Student: How can a small binder cover a site where greasy helix faces lie beside exposed backbone and a scattering of lysines and arginines? The target is a bacterial 1-acyl-sn-glycerol-3-phosphate acyltransferase.

Its sequence is: MFYTFAINFVQVILTIIGGRLQVQNKDKIPEAPFVVVSTHTSWMEILYLGFAIKPLQIHYMAKQELFKTKSLNWLMRHLNAFPVNRENPGPSAIKLPIRLLKDGKVVGIFPSGTRKSAGLHLKRGAVTVALKGKVPILPAVYDGPKTVGELFKRKKVIIRFGDPIPFNEKDIDQKELLEIKSEEVLKTFERLQAEIDETKGK

The starting minibinder, of 80 residues, is: HPSAGELGFMARAVAELFARMARAEREEGDGSSYFSFPPGWDKVSEHPEIASRLIDVILDAEDDDIDDDAFRELFRLAAQ

A model of the two together, with the target as the first chain:
């Protein structure tokens, strides 16, 4: 298994060039399988989530362009990324995440577009995958550099986990359950960010 | 136990990722779309009954009985 080697190598590089990672509420991480959902304000969040969730290994989709060269293809696959054509997705874009969950793995699903509107729609999509995979959702918030240039400012990076969100309700129809859980995820993101801001204000 | 050549290859791969993503940040905003769930899925998810049935059909197809092009067309129509 080469994931641990690849993720640790990347972490050494980011420790040298970026700010320190502080992981908050790590004790809230459940046993696999589960879906990690984050606010996704930066692509670098994916790497820092990988550091934060160790020894668990996160799997996630990545735009197929990141698999075009030998070196990028090697790195992305060893970080448990799998390629997707985001503009014209095939059935594997949905099937693979659910198969990974059924195989006992951890899958990261991240919203696209602007956080306000795209986040709500994609949070339902992620909730649907978790429901069909019969796994809880682990919410996380990233507070850190938003661009590669900001990374070199070496500001502290924070990943804060919330409580896992299960699908235990027996007497609620599926549509209503998805709405309730999607709203819970959104509210949890807001609460986690406020809690991060409190630790920075003290 | 990696050799010096293996470490060089890995460092090049990381540098290439960061260079590619720095370009994406300038061209496409924050680059987060490179790791996001396909945007058409959030349109389909506005109709959870349809989304659930699409997932059930995909999961029941064990030997790739669903043609990729047919799926892409159905997904596009469902995402309208």
């Amino acid at each position: 298994m080469f994931y641990t080697f690849a993720i640790n190598f990347v972490q050494v590089i980011l420790t040298i060039i970026g700010g320190r990672l502080q992981v908050q509420n790590k004790d809230k991480i459940p046993e696999a399988p589960f879906v990690v959902v984050s606010t996704h304000t930066s692509w670098m969040e994916i790497l820092y989530l990988g550091f934060a969730i160790k020894p668990l290994q996160i799997h996630y989709m990545a735009k197929q362009e990141l698999f075009k060269t030998k070196s990028l293809n090697w790195l992305m696959r060893h970080l448990n990324a799998f390629p997707v054509n985001r503009e014209n997705p095939g059935p594997s874009a949905i099937k693979l995440p659910i198969r990974l969950l059924k195989d006992g793995k951890v899958v990261g699903i991240f919203p696209s577009g602007t956080r306000k509107s795209a986040g709500l729609h994609l949070k339902r999509g992620a909730v649907t995958v978790a429901l069909k995979g019969k796994v809880p959702i682990l919410p996380a918030v990233y507070d850190g550099p938003k661009t590669v240039g900001e990374l070199f400012k070496r500001k502290k990076v924070i990943i804060r986990f919330g409580d896992p969100i299960p699908f235990n309700e027996k007497d609620i129809d599926q549509k209503e359950l998805l709405e309730i859980k999607s709203e819970e995820v959104l509210k949890t993101f807001e609460r986690l960010q406020a809690e991060i801001d409190e630790t920075k204000g003290k | 136990h990696p050799s010096a050549g293996e470490l060089g290859f890995m460092a090049r791969a990381v540098a290439e990722l960061f260079a590619r993503m720095a370009r994406a940040e300038r061209e496409e905003g924050d680059g987060s779309s490179y790791f996001s769930f396909p945007p058409g899925w959030d349109k389909v998810s506005e109709h959870p009954e349809i989304a659930s049935r699409l997932i059930d059909v995909i999961l029941d197809a064990e030997d790739d009985d669903i043609d990729d092009d047919a799926f892409r067309e159905l997904f596009r129509l469902a995402a309208q």

Tutor: It has to bury nonpolar surface while giving the polar groups it covers suitable partners. All the structures and binding outcomes here are computed predictions, with no laboratory measurement behind them.

Student: The first round is A51E, in the binder's fourth helix, where alanine has no steady contact with the target. What happens?

Tutor: Predicted binding is stronger, and this becomes the running best. Glu51 forms a salt bridge with the target's Arg124, which probably explains the gain, though the pose also shifts and rearranges contacts around the binder's Phe37 and Pro38.

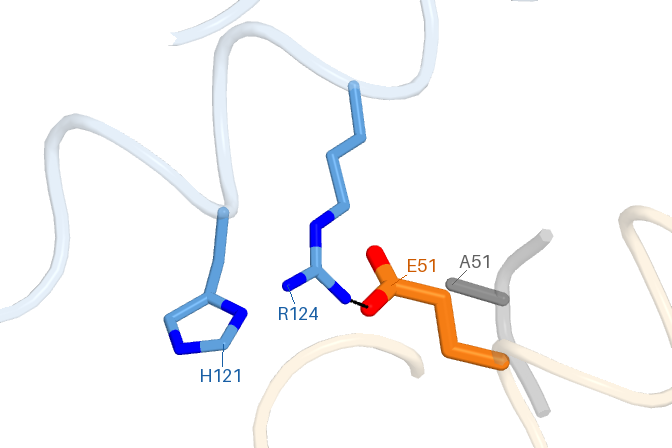
A51E near target His121 and Arg124, with the old binder laid onto the new pose, the old side chain gray, the new one orange and target residues blue. Each close-up shows one of several predicted models, with close polar atoms joined by dashes; the text counts only contacts that most of the models share.

Student: Next come F9V and F18I in the first helix. Binder Phe9 touches target Ser71 and Trp74, while Phe18 nestles among target Leu14, Trp43, Leu47, Val148 and Leu151.

Tutor: The pair is predicted to bind about as well as the running best and is not kept. Val9 holds the same partners, but Ile18 reaches only Val148. The contacts don't explain why that loss is tolerated.

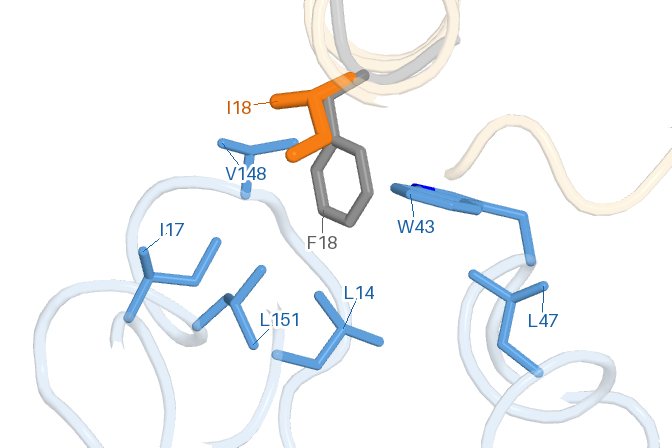
F18I with target Leu14, Ile17, Trp43, Leu47, Val148 and Leu151.

Student: What about E16R? That first-helix glutamate hydrogen-bonds to target Thr69 and Ser71 and lies against Leu72.

Tutor: Predicted binding is essentially unchanged, so glutamate stays. Arginine retains only the bond to Ser71, suggesting that charge matters little here.

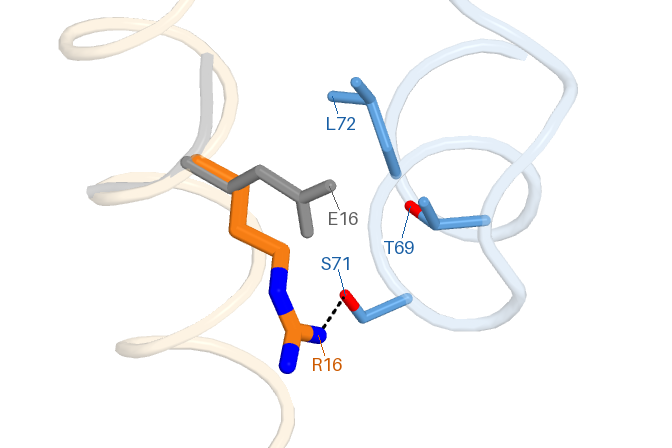
E16R beside target Thr69, Ser71 and Leu72.

Student: And A61Y, in a binder loop whose alanine backbone hydrogen-bonds to target Lys132?

Tutor: It is neither a better nor a poorer predicted binder, and alanine remains. Tyrosine makes the same backbone bond, and its ring finds no partner.

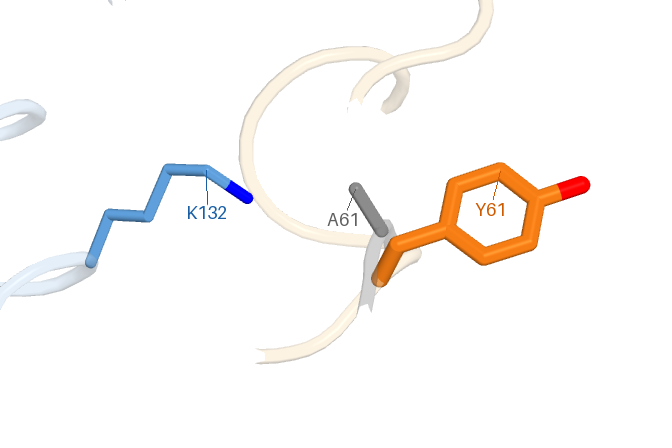
A61Y beside target Lys132.

Student: L59Q alters a fourth-helix leucine that rests on target Leu131 and Lys132, with a backbone bond to the lysine.

Tutor: Predicted binding holds level, and the change is dropped. Glutamine preserves those contacts and adds a hydrogen bond to the backbone of target Thr128, which perhaps just repays the cost of taking its amide out of water.

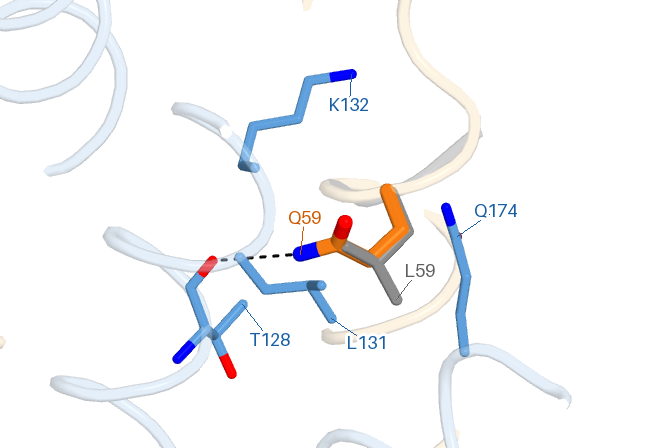
L59Q among target Thr128, Leu131, Lys132 and Gln174.

Student: F37G falls in the loop after the binder's second helix. The phenylalanine contacts target Met61, Ala93, Ile94, Pro97 and Ile109, and bonds backbone to backbone with Phe110.

Tutor: This design is predicted to bind better and becomes the running best. Gly37 keeps the backbone bond. Nearby, binder Trp41 now meets target Arg124, binder Asp42 hydrogen-bonds to target Ser112, and the backbone of binder Tyr34 bonds to target Arg86. Glycine's small size and flexibility may let the loop and its neighbours settle more comfortably.

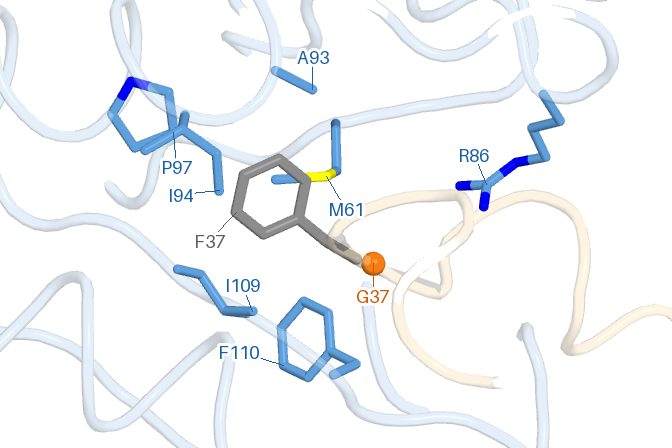
F37G with target Met61, Arg86, Ala93, Ile94, Pro97, Ile109 and Phe110.

Student: How does R72N fare? This arginine in the fifth helix leans on target Pro91.

Tutor: It makes no real difference to predicted binding and is set aside. Asparagine only grazes target Pro89, Gly90 and Pro91, so the arginine's contact probably contributes little.

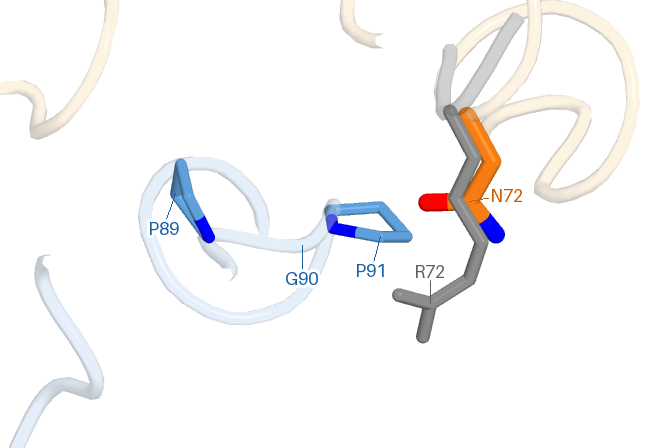
R72N near target Pro89, Gly90 and Pro91.

Student: E16L returns to the glutamate beside target Thr69, Ser71 and Leu72.

Tutor: The design is predicted to bind about equally well, so Glu16 stays. Leucine loses the hydrogen bonds but still touches Thr69 and Leu72. Taken with the arginine variant, this suggests a position that accepts quite different chemistries.

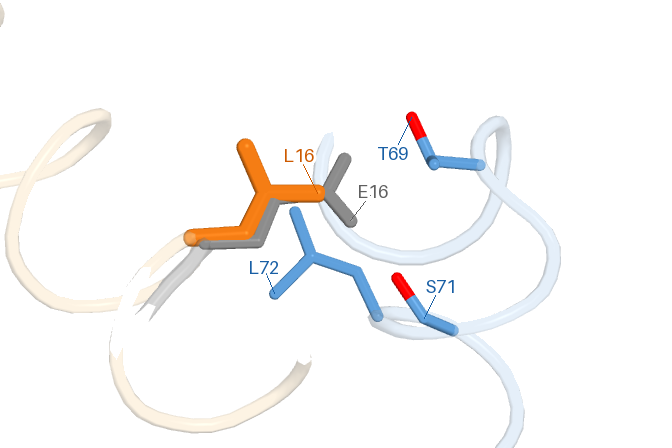
E16L beside target Thr69, Ser71 and Leu72.

Student: R20V and E28D come together in the first helix. Binder Arg20 forms a salt bridge with target Glu65, and binder Glu28 just brushes target Lys63.

Tutor: Predicted binding is much the same, and neither is carried forward. Val20 touches target Leu66, while Asp28 has no steady partner. The salt bridge seems dispensable, or the nonpolar contact may compensate for it.

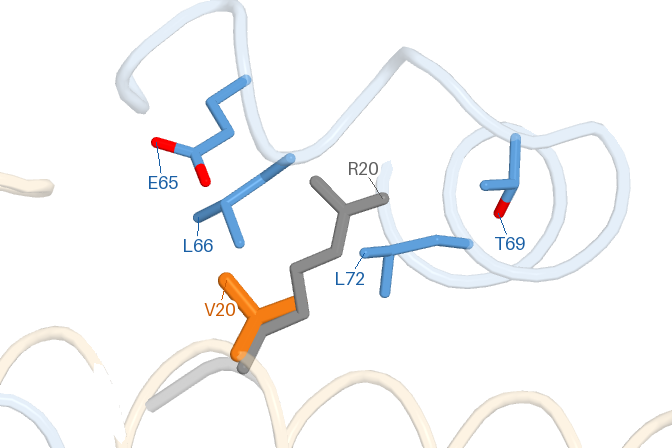
R20V with target Glu65, Leu66, Thr69 and Leu72.

Student: What of L59M, at the leucine against target Leu131 and Lys132?

Tutor: It gives a comparable predicted binder, and leucine is retained. Methionine repeats the packing and the backbone bond, as might be expected of a similarly sized nonpolar side chain.

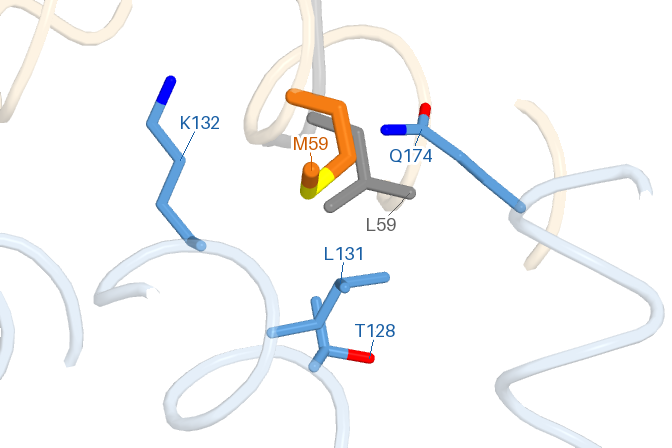
L59M among target Thr128, Leu131, Lys132 and Gln174.

Student: The next round pairs R20L with Y34Q. Binder Arg20 has its bridge to target Glu65. Tyr34, in the second helix, lies against target Lys63 and Leu66, hydrogen-bonds to Glu65, and makes backbone bonds with Lys63 and Arg86.

Tutor: Predicted binding is weaker, so the running best stands. Leu20 touches Glu65 and Leu66. Gln34 keeps the bonds to Lys63 and Glu65 but loses Leu66 and Arg86. Since valine is tolerated at position 20, losing the aromatic ring is the likelier cause, though neither change is tested alone.

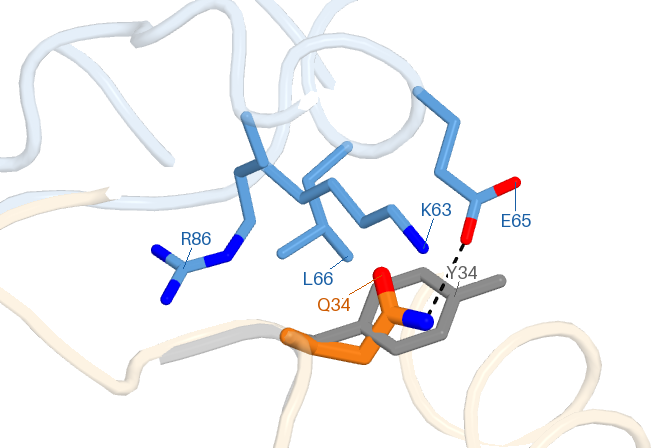
Y34Q with target Lys63, Glu65, Leu66 and Arg86.

Student: Then G37V, where the loop glycine's contact is its backbone bond to target Phe110?

Tutor: That is a poorer predicted binder, and glycine stays. Valine keeps the bond and adds contact with target Met61 and Ile109. Both valine and phenylalanine touch more of the target than glycine yet fare worse, so room or backbone freedom probably matters more here than burial.

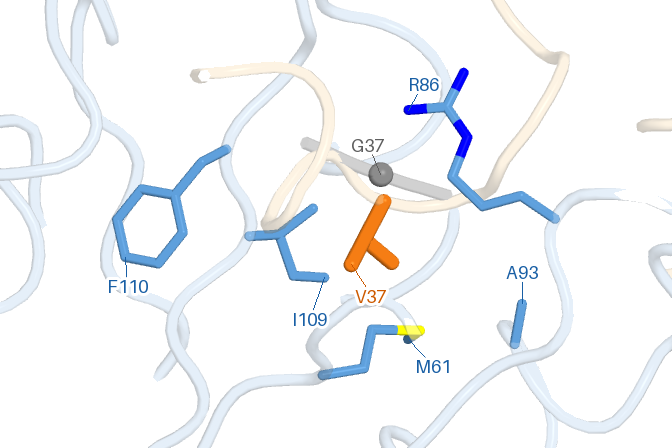
G37V with target Met61, Arg86, Ala93, Ile109 and Phe110.

Student: Y34W replaces the tyrosine that contacts target Lys63, Glu65, Leu66 and Arg86.

Tutor: Predicted binding is about the same, leaving tyrosine in place. Tryptophan gives up the hydrogen bond to Glu65 but lies against Lys63, Glu65 and Leu66 and retains the backbone bonds. This fits the idea that the ring matters more than the hydroxyl.

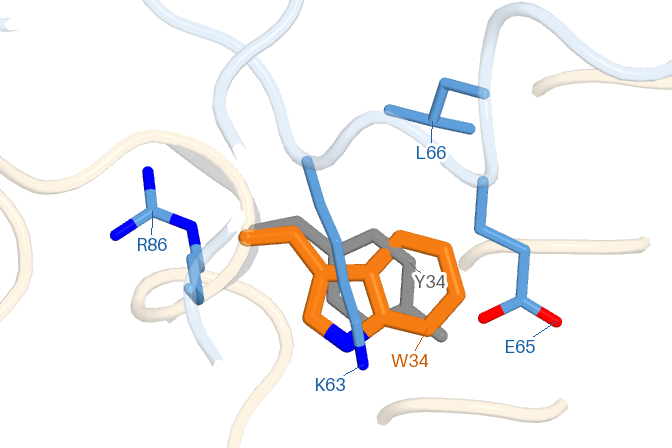
Y34W with target Lys63, Glu65, Leu66 and Arg86.

Student: And S36A? This loop serine touches target Ser112, and its backbone bonds to target Arg86.

Tutor: It is predicted to bind no better or worse, so serine remains. Alanine makes the same contacts, which apparently need no hydroxyl.

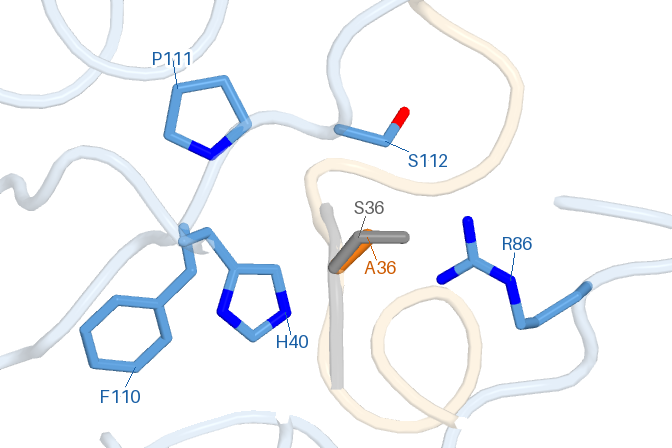
S36A near target His40, Arg86, Phe110, Pro111 and Ser112.

Student: L7K changes a first-helix leucine that sits against the target's Phe9.

Tutor: Predicted binding hardly moves, and the change is not adopted. Lysine still meets that ring, probably using its hydrocarbon stem while the charged tip stays in water.

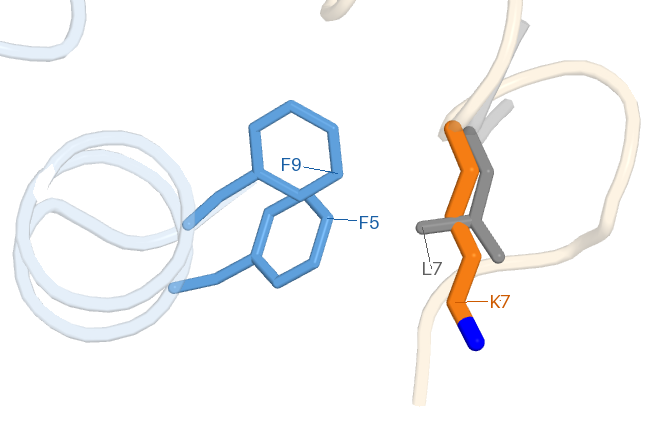
L7K beside target Phe5 and Phe9.

Student: What about G31A with F71V? Gly31, in the binder's second helix, skims target Trp43. Phe71, in the fifth, covers target Gly90, Pro91 and Ile94.

Tutor: Together they make a better predicted binder, the new running best. Ala31 rests against Trp43. Val71 keeps only Pro91, while binder Phe75 takes over Gly90 and Ile94. Alanine may steady its helix and add burial, and valine may make room for Phe75, but the credit cannot be divided.

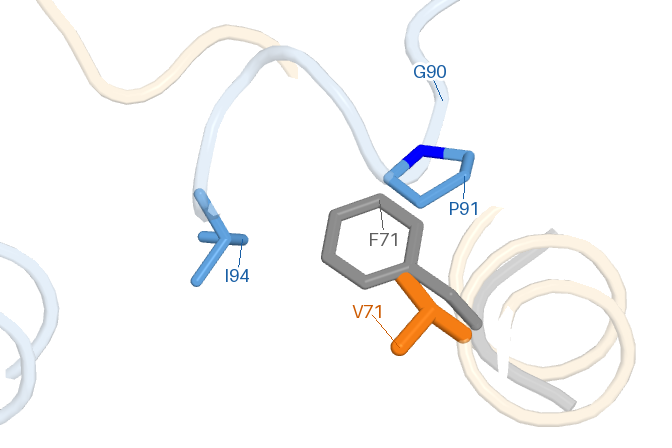
F71V beside target Gly90, Pro91 and Ile94.

Student: D68N alters a fifth-helix aspartate that touches target Pro91 and forms a salt bridge with Lys95.

Tutor: The result is an equivalent predicted binder, so aspartate stays. Asparagine still touches Pro91 and hydrogen-bonds to Lys95, suggesting that a neutral polar partner suffices.

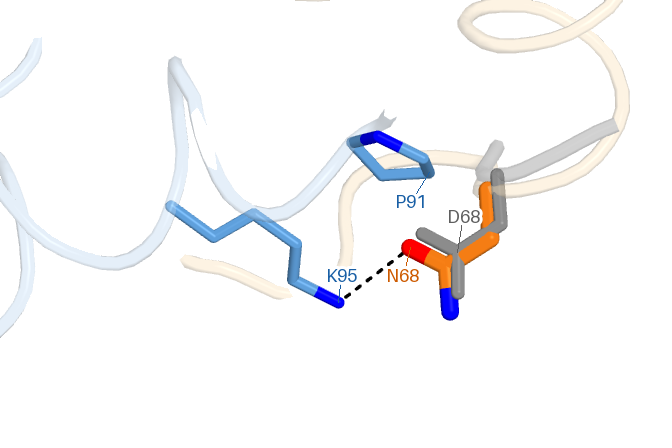
D68N beside target Pro91 and Lys95.

Student: And L7V with E62Q? Binder Leu7 contacts target Phe9, while Glu62, in a binder loop, scarcely reaches target Lys132.

Tutor: Predicted binding is similar, and neither is kept. Val7 still meets the ring and Gln62 remains at the fringe, so the pair probably disturbs little that matters.

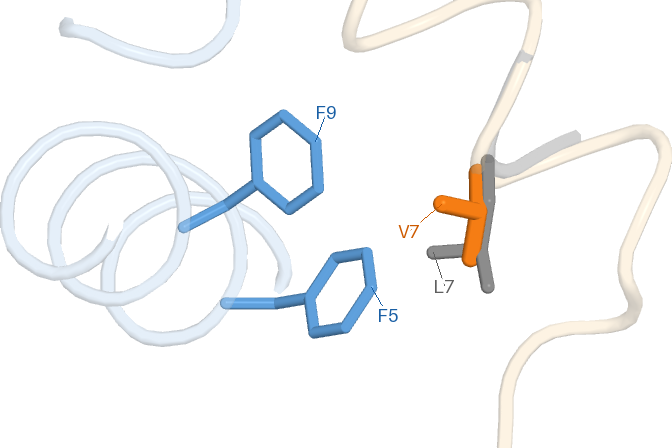
L7V beside target Phe5 and Phe9.

Student: Which design is best overall?

Tutor: The one carrying G31A, F37G, A51E and F71V. It is predicted to bind far better than the start, and its interface is modelled with confidence.

Its sequence is: HPSAGELGFMARAVAELFARMARAEREEGDASSYFSGPPGWDKVSEHPEIESRLIDVILDAEDDDIDDDAVRELFRLAAQ

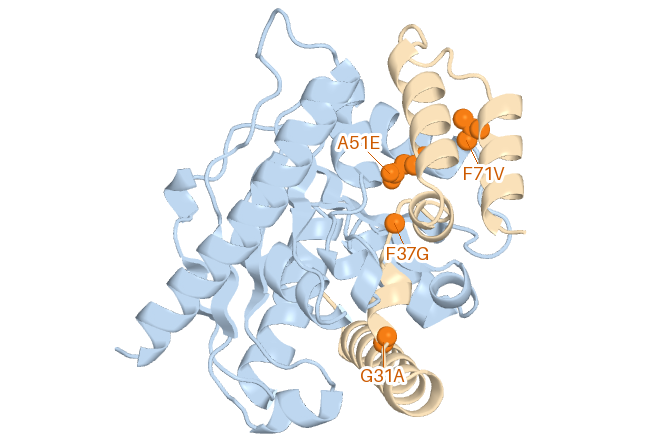
The whole final complex, with the target pale blue, the binder pale orange and side chains that differ from the start as orange spheres.

Student: So what does this target want from a binder?

Tutor: The predictions favor a broad nonpolar face, a compact loop and acidic partners for basic residues. In the first helix, binder Met10, Val14, Leu17, Phe18 and Met21 cover the surface around target Phe9, Trp43 and Leu75. Binder Phe35 lies among target Trp43, Ile46 and Tyr60, and binder Trp41 against target Ile94 and Arg124. Their roles are inferred from modelled contacts, and Phe18, the only one varied, tolerates isoleucine.

The comparisons favor glycine at binder position 37, bonded to the backbone of target Phe110, and glutamate at 51, facing target Arg124. They also favor alanine at 31 together with valine at 71, and probably an aromatic ring at 34 against target Leu66. Binder positions 7, 16 and 59 accept both polar and nonpolar side chains.

The things to avoid, by these predictions, are bulk at 37 and glutamine at 34 combined with leucine at 20. Extra contact at a single position is no guarantee of stronger predicted binding, and a smaller residue may help its neighbours fit.